# Designing a nanobody against a bacterial Ryr domain protein

The target is the ryanodine receptor Ryr domain-containing protein from a Desulfobacterales bacterium.

Target sequence: MEISEHKIELLASKVHDAWWDEKFQQGFHAPLSCPAGEGTKFEKRCDQCHTDMYPYNELPDNIKEYDRTTVRAVLNALFS

Starting nanobody, numbered sequentially along the chain: EVQLVESGGGTVQPGGSLRLSCEVSGTTLIIKVMGWDRQAPGKQRELVATINIILRAYYADSVKGRFAISRDKDKNTVYLEMNNLKPEDTAVYYCDVEIGNPKSDIYQYSWGQGTQVTVSS

All structures and binding effects described here are predicted by computation, not measured.

## Round 1: P102V

P102, in the nanobody's CDR3, rests against the target's helical residues I63 and Y66. Valine here is strongly disfavored by the calculation, and no reliable pose emerges. Valine is also nonpolar, so the loss probably reflects the ring's shape or its restraint on the backbone.

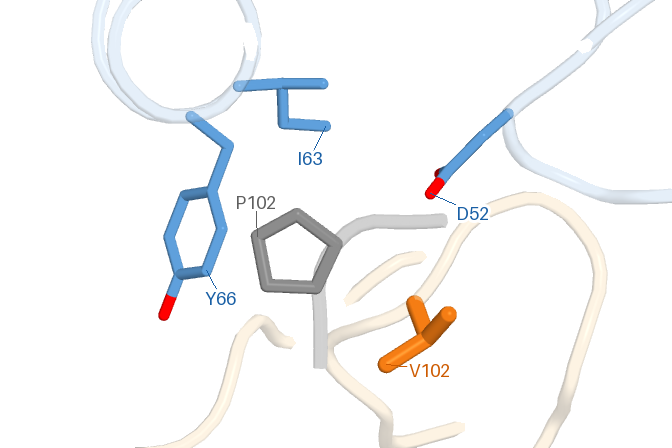
P102V laid onto the reference pose near target D52, I63 and Y66, with the old side chain gray, the new orange and the target blue. Throughout, dashed lines are the polar contacts of just the one model drawn; the description keeps to bonds found in a majority of the models.

## Round 2: G35V and P102K

CDR1's G35 has no steady target contact, while P102 lies on target I63 and Y66. The pair is predicted to bind much more weakly, with no dependable placement. Losing the proline could suffice, though G35V may contribute.

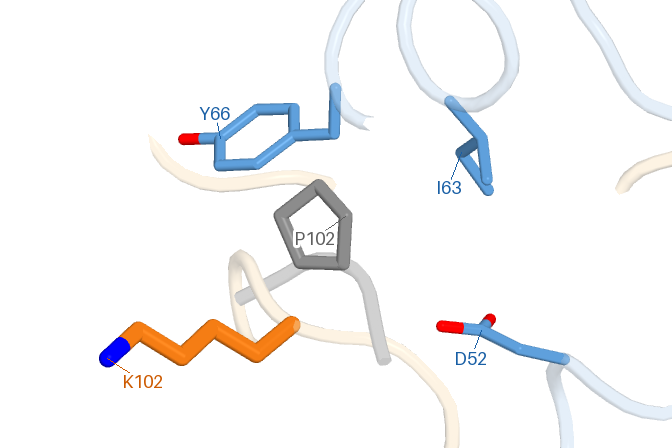
P102K superposed on the reference pose beside target D52, I63 and Y66.

## Round 3: N52D

N52, in CDR2, hydrogen-bonds to target Y54. The change is predicted to strengthen binding and becomes the reference. The aspartate keeps the bond and also packs against the tyrosine, while nanobody R56 gains its own hydrogen bond to it. A carboxylate may accept the tyrosine's hydroxyl hydrogen better than an amide, at the same reach.

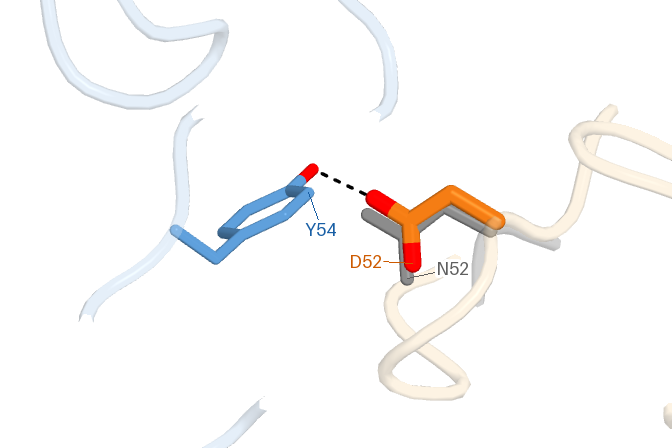
N52D beside target Y54.

## Round 4: I30T, R56Y and Y107D

CDR1's I30 contacts target N62 and I63. CDR2's R56 lies against target P31 and L32, bonds to Y54 and sits near the like-charged K41. CDR3's Y107 packs against and hydrogen-bonds to target T51.

The set is predicted to be neutral, so the reference stays. T30 hydrogen-bonds to N62, Y56 retains L32, and D107 only grazes T51. A new bond and relief of charge repulsion may offset the lost contacts.

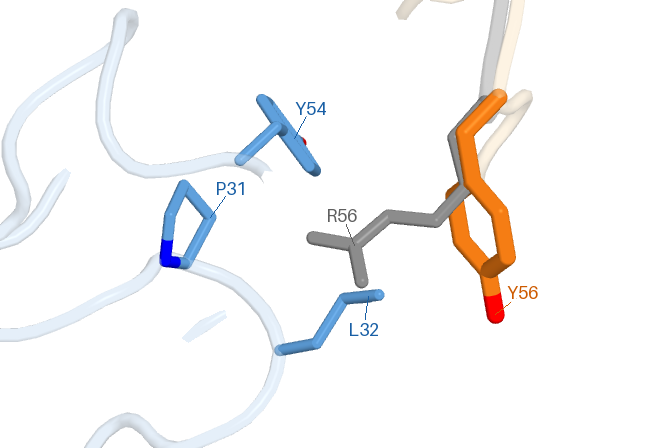
R56Y with target P31, L32 and Y54.

## Round 5: K32S

K32, in CDR1, lies along target T51 and D52 and forms a salt bridge with that aspartate. Serine is predicted to be severely deleterious, leaving no credible pose. It has neither lysine's reach nor its charge, which suggests this ion pair helps anchor the nanobody.

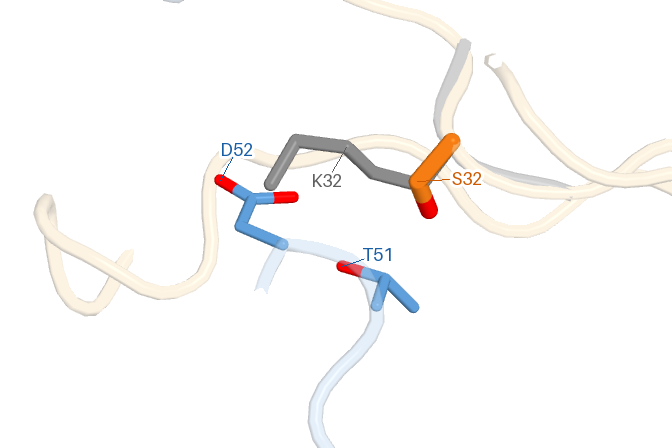
K32S overlaid on the reference pose near target T51 and D52.

## Round 6: Y58F and S104R

CDR2's Y58 contacts target E38 and F42, and CDR3's S104 makes a backbone hydrogen bond to target H50. Together the changes are predicted to bind far worse, and the model cannot settle on a pose. A bulky arginine might crowd the backbone's approach to H50, but this round cannot separate the changes.

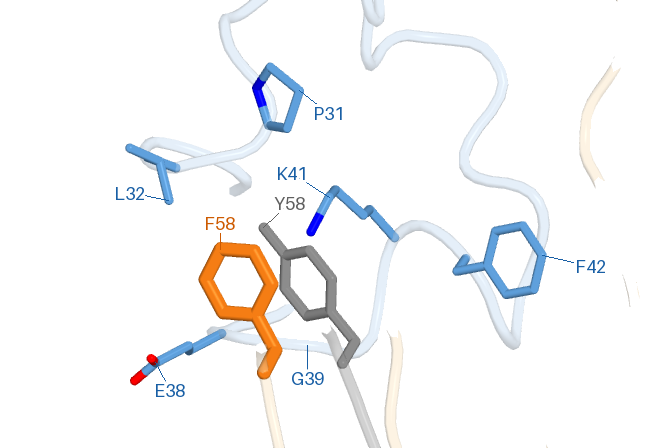
Y58F with target P31, L32, E38, G39, K41 and F42.

## Round 7: E98R and P102I

CDR3's E98 forms a salt bridge with target R45, and P102 sits on target I63 and Y66. The calculation heavily disfavors the pair and yields no trustworthy complex. The charge reversal could repel R45, while isoleucine, like valine and lysine, lacks proline's backbone restraint.

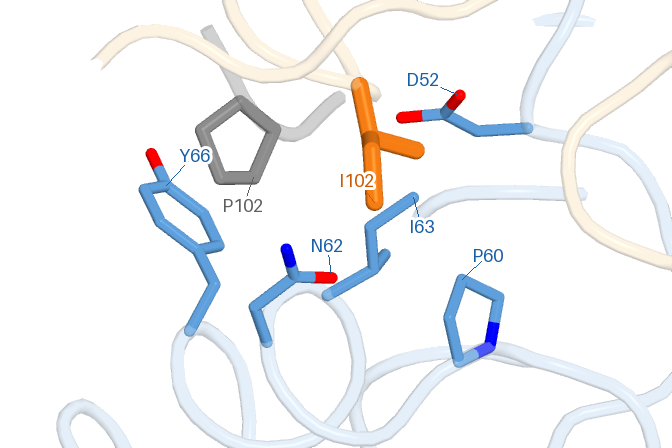
P102I placed on the reference pose near target D52, P60, N62, I63 and Y66.

## Round 8: D52S, Y59S and D105Y

In CDR2, D52 bonds to target Y54 and Y59 just brushes target F42. CDR3's D105 pairs with target K23, packs on F28 and hydrogen-bonds to H50. The trio is predicted to weaken binding greatly, and the pose becomes uncertain. Removing carboxylates from both polar sites is a plausible cause, though no change is isolated.

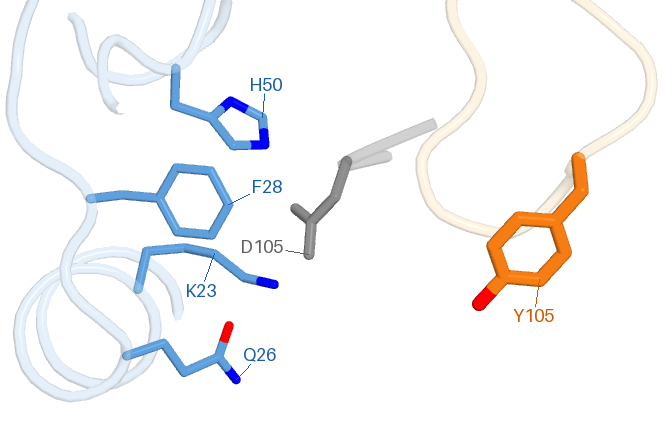
D105Y laid onto the reference pose beside target K23, Q26, F28 and H50.

## Round 9: I54V and N101E

CDR2's I54 lies against target Y54 and E58, while CDR3's N101 scarcely reaches target D52. This variant is predicted to bind more tightly, and both changes carry into the new reference. V54 keeps the same partners and E101 remains marginal, so the contacts do not explain the gain.

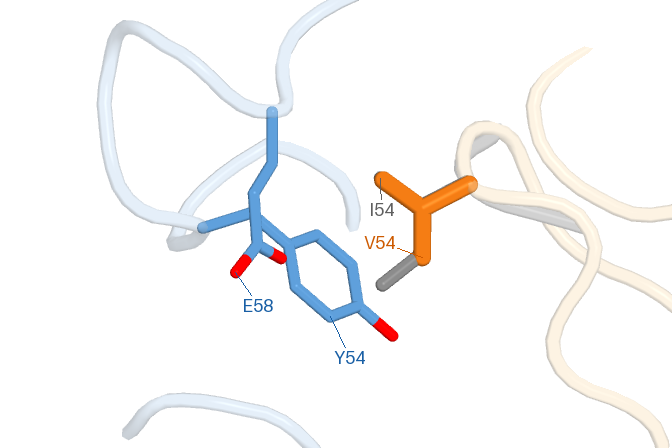
I54V next to target Y54 and E58.

## Round 10: I30F, D52E and Y59V

Nanobody I30 contacts target N62 and I63, nanobody D52 bonds to target Y54, and Y59 has no steady partner. The combination is predicted to be highly deleterious.

F30 keeps its partners, E52 retains the bond and reaches target P31, and V59 stays out of contact. But the pose shifts: nanobody I53, V54 and D105 lose their packing on target Y54, E58 and F28, respectively. Extra bulk at 30 or extra length at 52 may displace the loops.

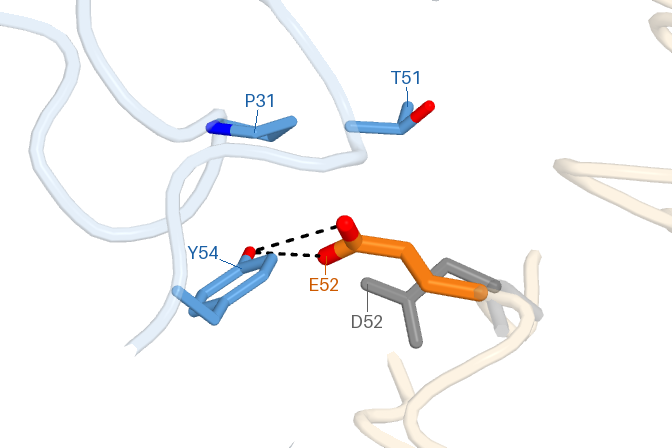
D52E with target P31, T51 and Y54.

## Round 11: D52F, Y58M and E98M

Nanobody D52 bonds to target Y54, and E98 pairs with target R45. Y58 now lies on target E38 and G39, hydrogen-bonding to the G39 backbone. The set is predicted to bind much worse.

F52 hardly meets Y54, neither methionine holds a steady contact, and nanobody D37 ends up near the like-charged target E43. Lost polar interactions and added repulsion probably combine.

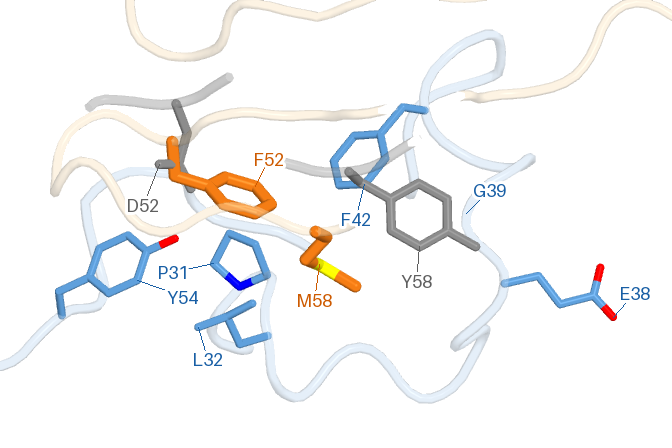
Y58M and D52F with target P31, L32, E38, G39, F42 and Y54.

## Round 12: Y58I

Nanobody Y58 contacts target E38 and G39, including the bond to the glycine's backbone. Isoleucine is predicted to be neutral and is not adopted. It touches only E38, suggesting that both the ring and its hydroxyl are dispensable.

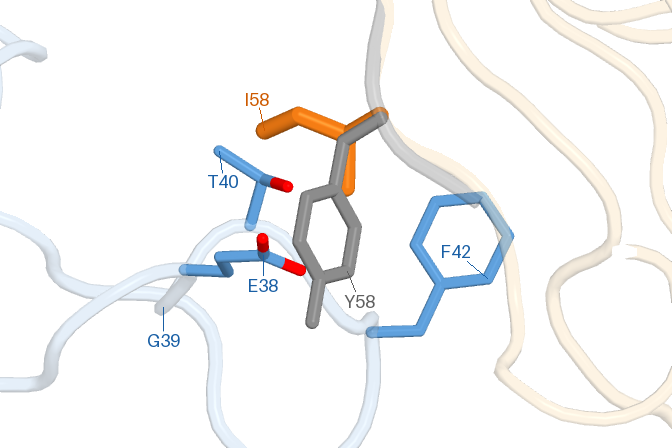
Y58I beside target E38, G39, T40 and F42.

## Round 13: D105E

Nanobody D105 engages target K23, F28 and H50. Glutamate is predicted to leave binding about the same, and the reference stands. It keeps the K23 salt bridge and F28 contact but trades the H50 hydrogen bond for packing, while nanobody P102 loses target I63. Charge seems to matter more here than exact length.

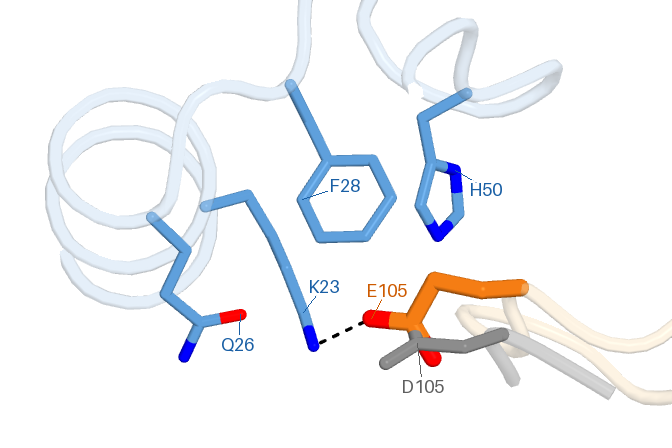
D105E with target K23, Q26, F28 and H50.

## Round 14: R56L

In the current reference, nanobody R56 rests on target L32 and Y54. The calculation neither favors nor disfavors leucine, so arginine stays. L56 contacts target L32 and F42, implying that nonpolar packing can serve here without a positive charge.

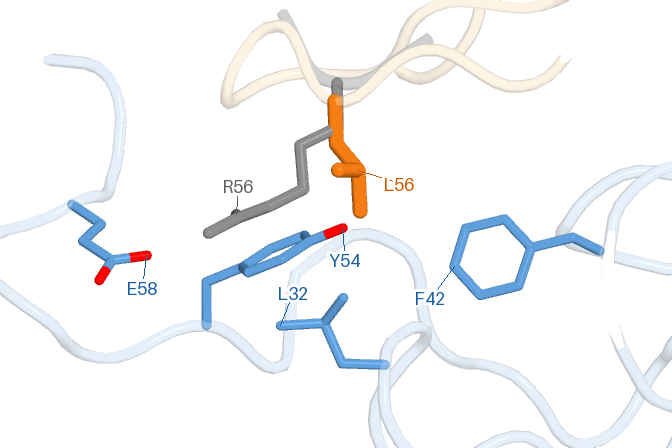
R56L near target L32, F42, Y54 and E58.

## Round 15: D52F and K103R

Nanobody D52 bonds to target Y54. CDR3's K103 hydrogen-bonds to target H16, packs against W19 and Y66, and forms a salt bridge with D67, while its backbone bonds to target H50 and D52. The pair is predicted to weaken binding sharply.

F52 leaves Y54 for target P31 and L32. R103 keeps W19, D67 and the backbone bonds but loses H16 and Y66, and nanobody D105 loses its bond to H50. The broader guanidinium may fit poorly, but D52F could also account for the decline.

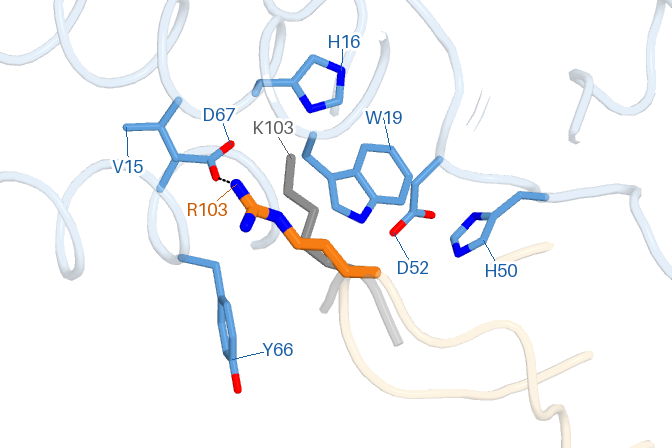
K103R among target V15, H16, W19, H50, D52, Y66 and D67.

## Round 16: V33I, Y58F and Y107L

CDR1's V33 now only skims target T51, whereas Y107 packs against it and hydrogen-bonds to it, backbone included. Y58 contacts target E38 and G39. The set is predicted to be beneficial and becomes the reference.

I33 packs on T51, L107 barely reaches it, and F58 rests on G39. Closer nonpolar packing at 33 may outweigh the lost hydrogen bonds, though no single change can be credited. Tolerance of F58 here makes S104R the likelier culprit in round 6.

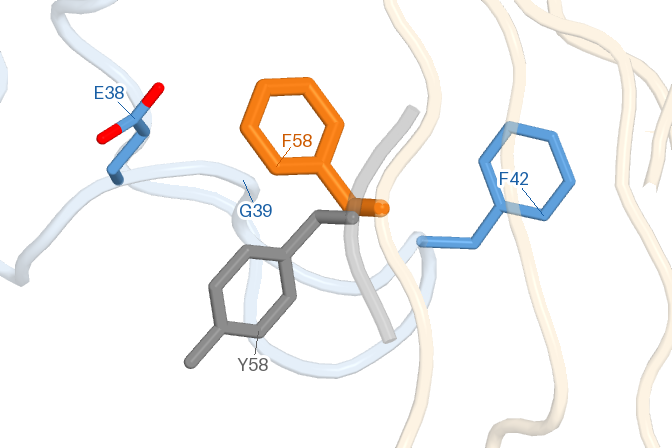
Y58F beside target E38, G39 and F42.

## Round 17: I33P, R56I and S104G

Nanobody I33 contacts target T51, R56 contacts target L32, and the S104 backbone bonds to target H50. This variant is predicted to bind more weakly, so the reference is kept. Those contacts all survive, and nanobody L107 gains packing on T51, so the contacts offer no explanation. Proline and glycine may disturb the loops' preferred shapes.

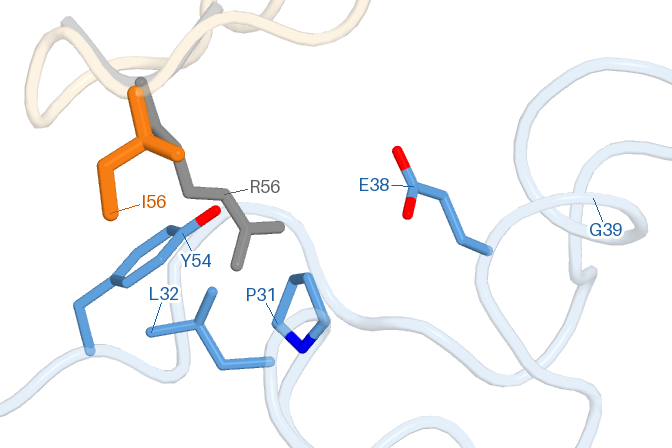
R56I with target P31, L32, E38, G39 and Y54.

## The final design

The best design comes from round 16 and carries V33I, N52D, I54V, Y58F, N101E and Y107L. It is predicted to bind far better than the start, with moderate confidence in the modelled interface.

Final sequence: EVQLVESGGGTVQPGGSLRLSCEVSGTTLIIKIMGWDRQAPGKQRELVATIDIVLRAFYADSVKGRFAISRDKDKNTVYLEMNNLKPEDTAVYYCDVEIGEPKSDILQYSWGQGTQVTVSS

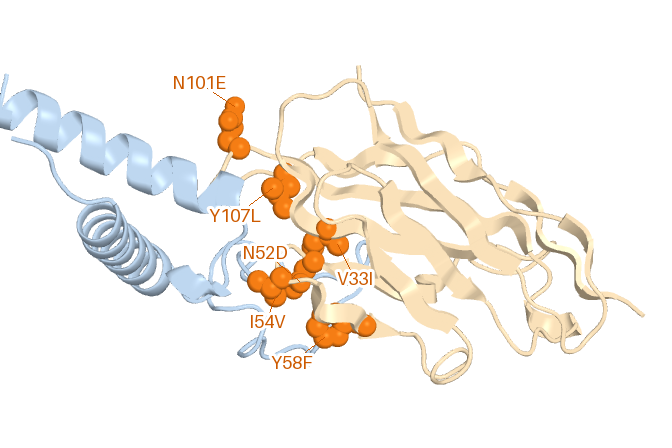
The final complex, with the target pale blue, the nanobody pale orange and side chains that differ from the start as orange spheres.

## What this target wants

The predictions favor charged anchors: lysine at nanobody position 32 against target D52, and an acid of either length at 105 against target K23. They favor proline at 102 beside target Y66 and aspartate at 52 against target Y54. K103, reaching target H16, W19, Y66 and D67, and a small residue at 104 also look worth keeping, although neither position was changed alone.

Around these, the favored design uses moderately sized nonpolar side chains: I30 on target N62 and I63, I33 on T51, and I53 and V54 on Y54. Positions 56 and 58 are more permissive, accepting leucine and isoleucine, respectively, with little predicted effect.

The clearest things to avoid are replacing P102 and shortening K32 to serine. On the weaker evidence of combined changes, the predictions also discourage serine, glutamate or phenylalanine at 52, arginine at 104, and removing the acids at 98 and 105.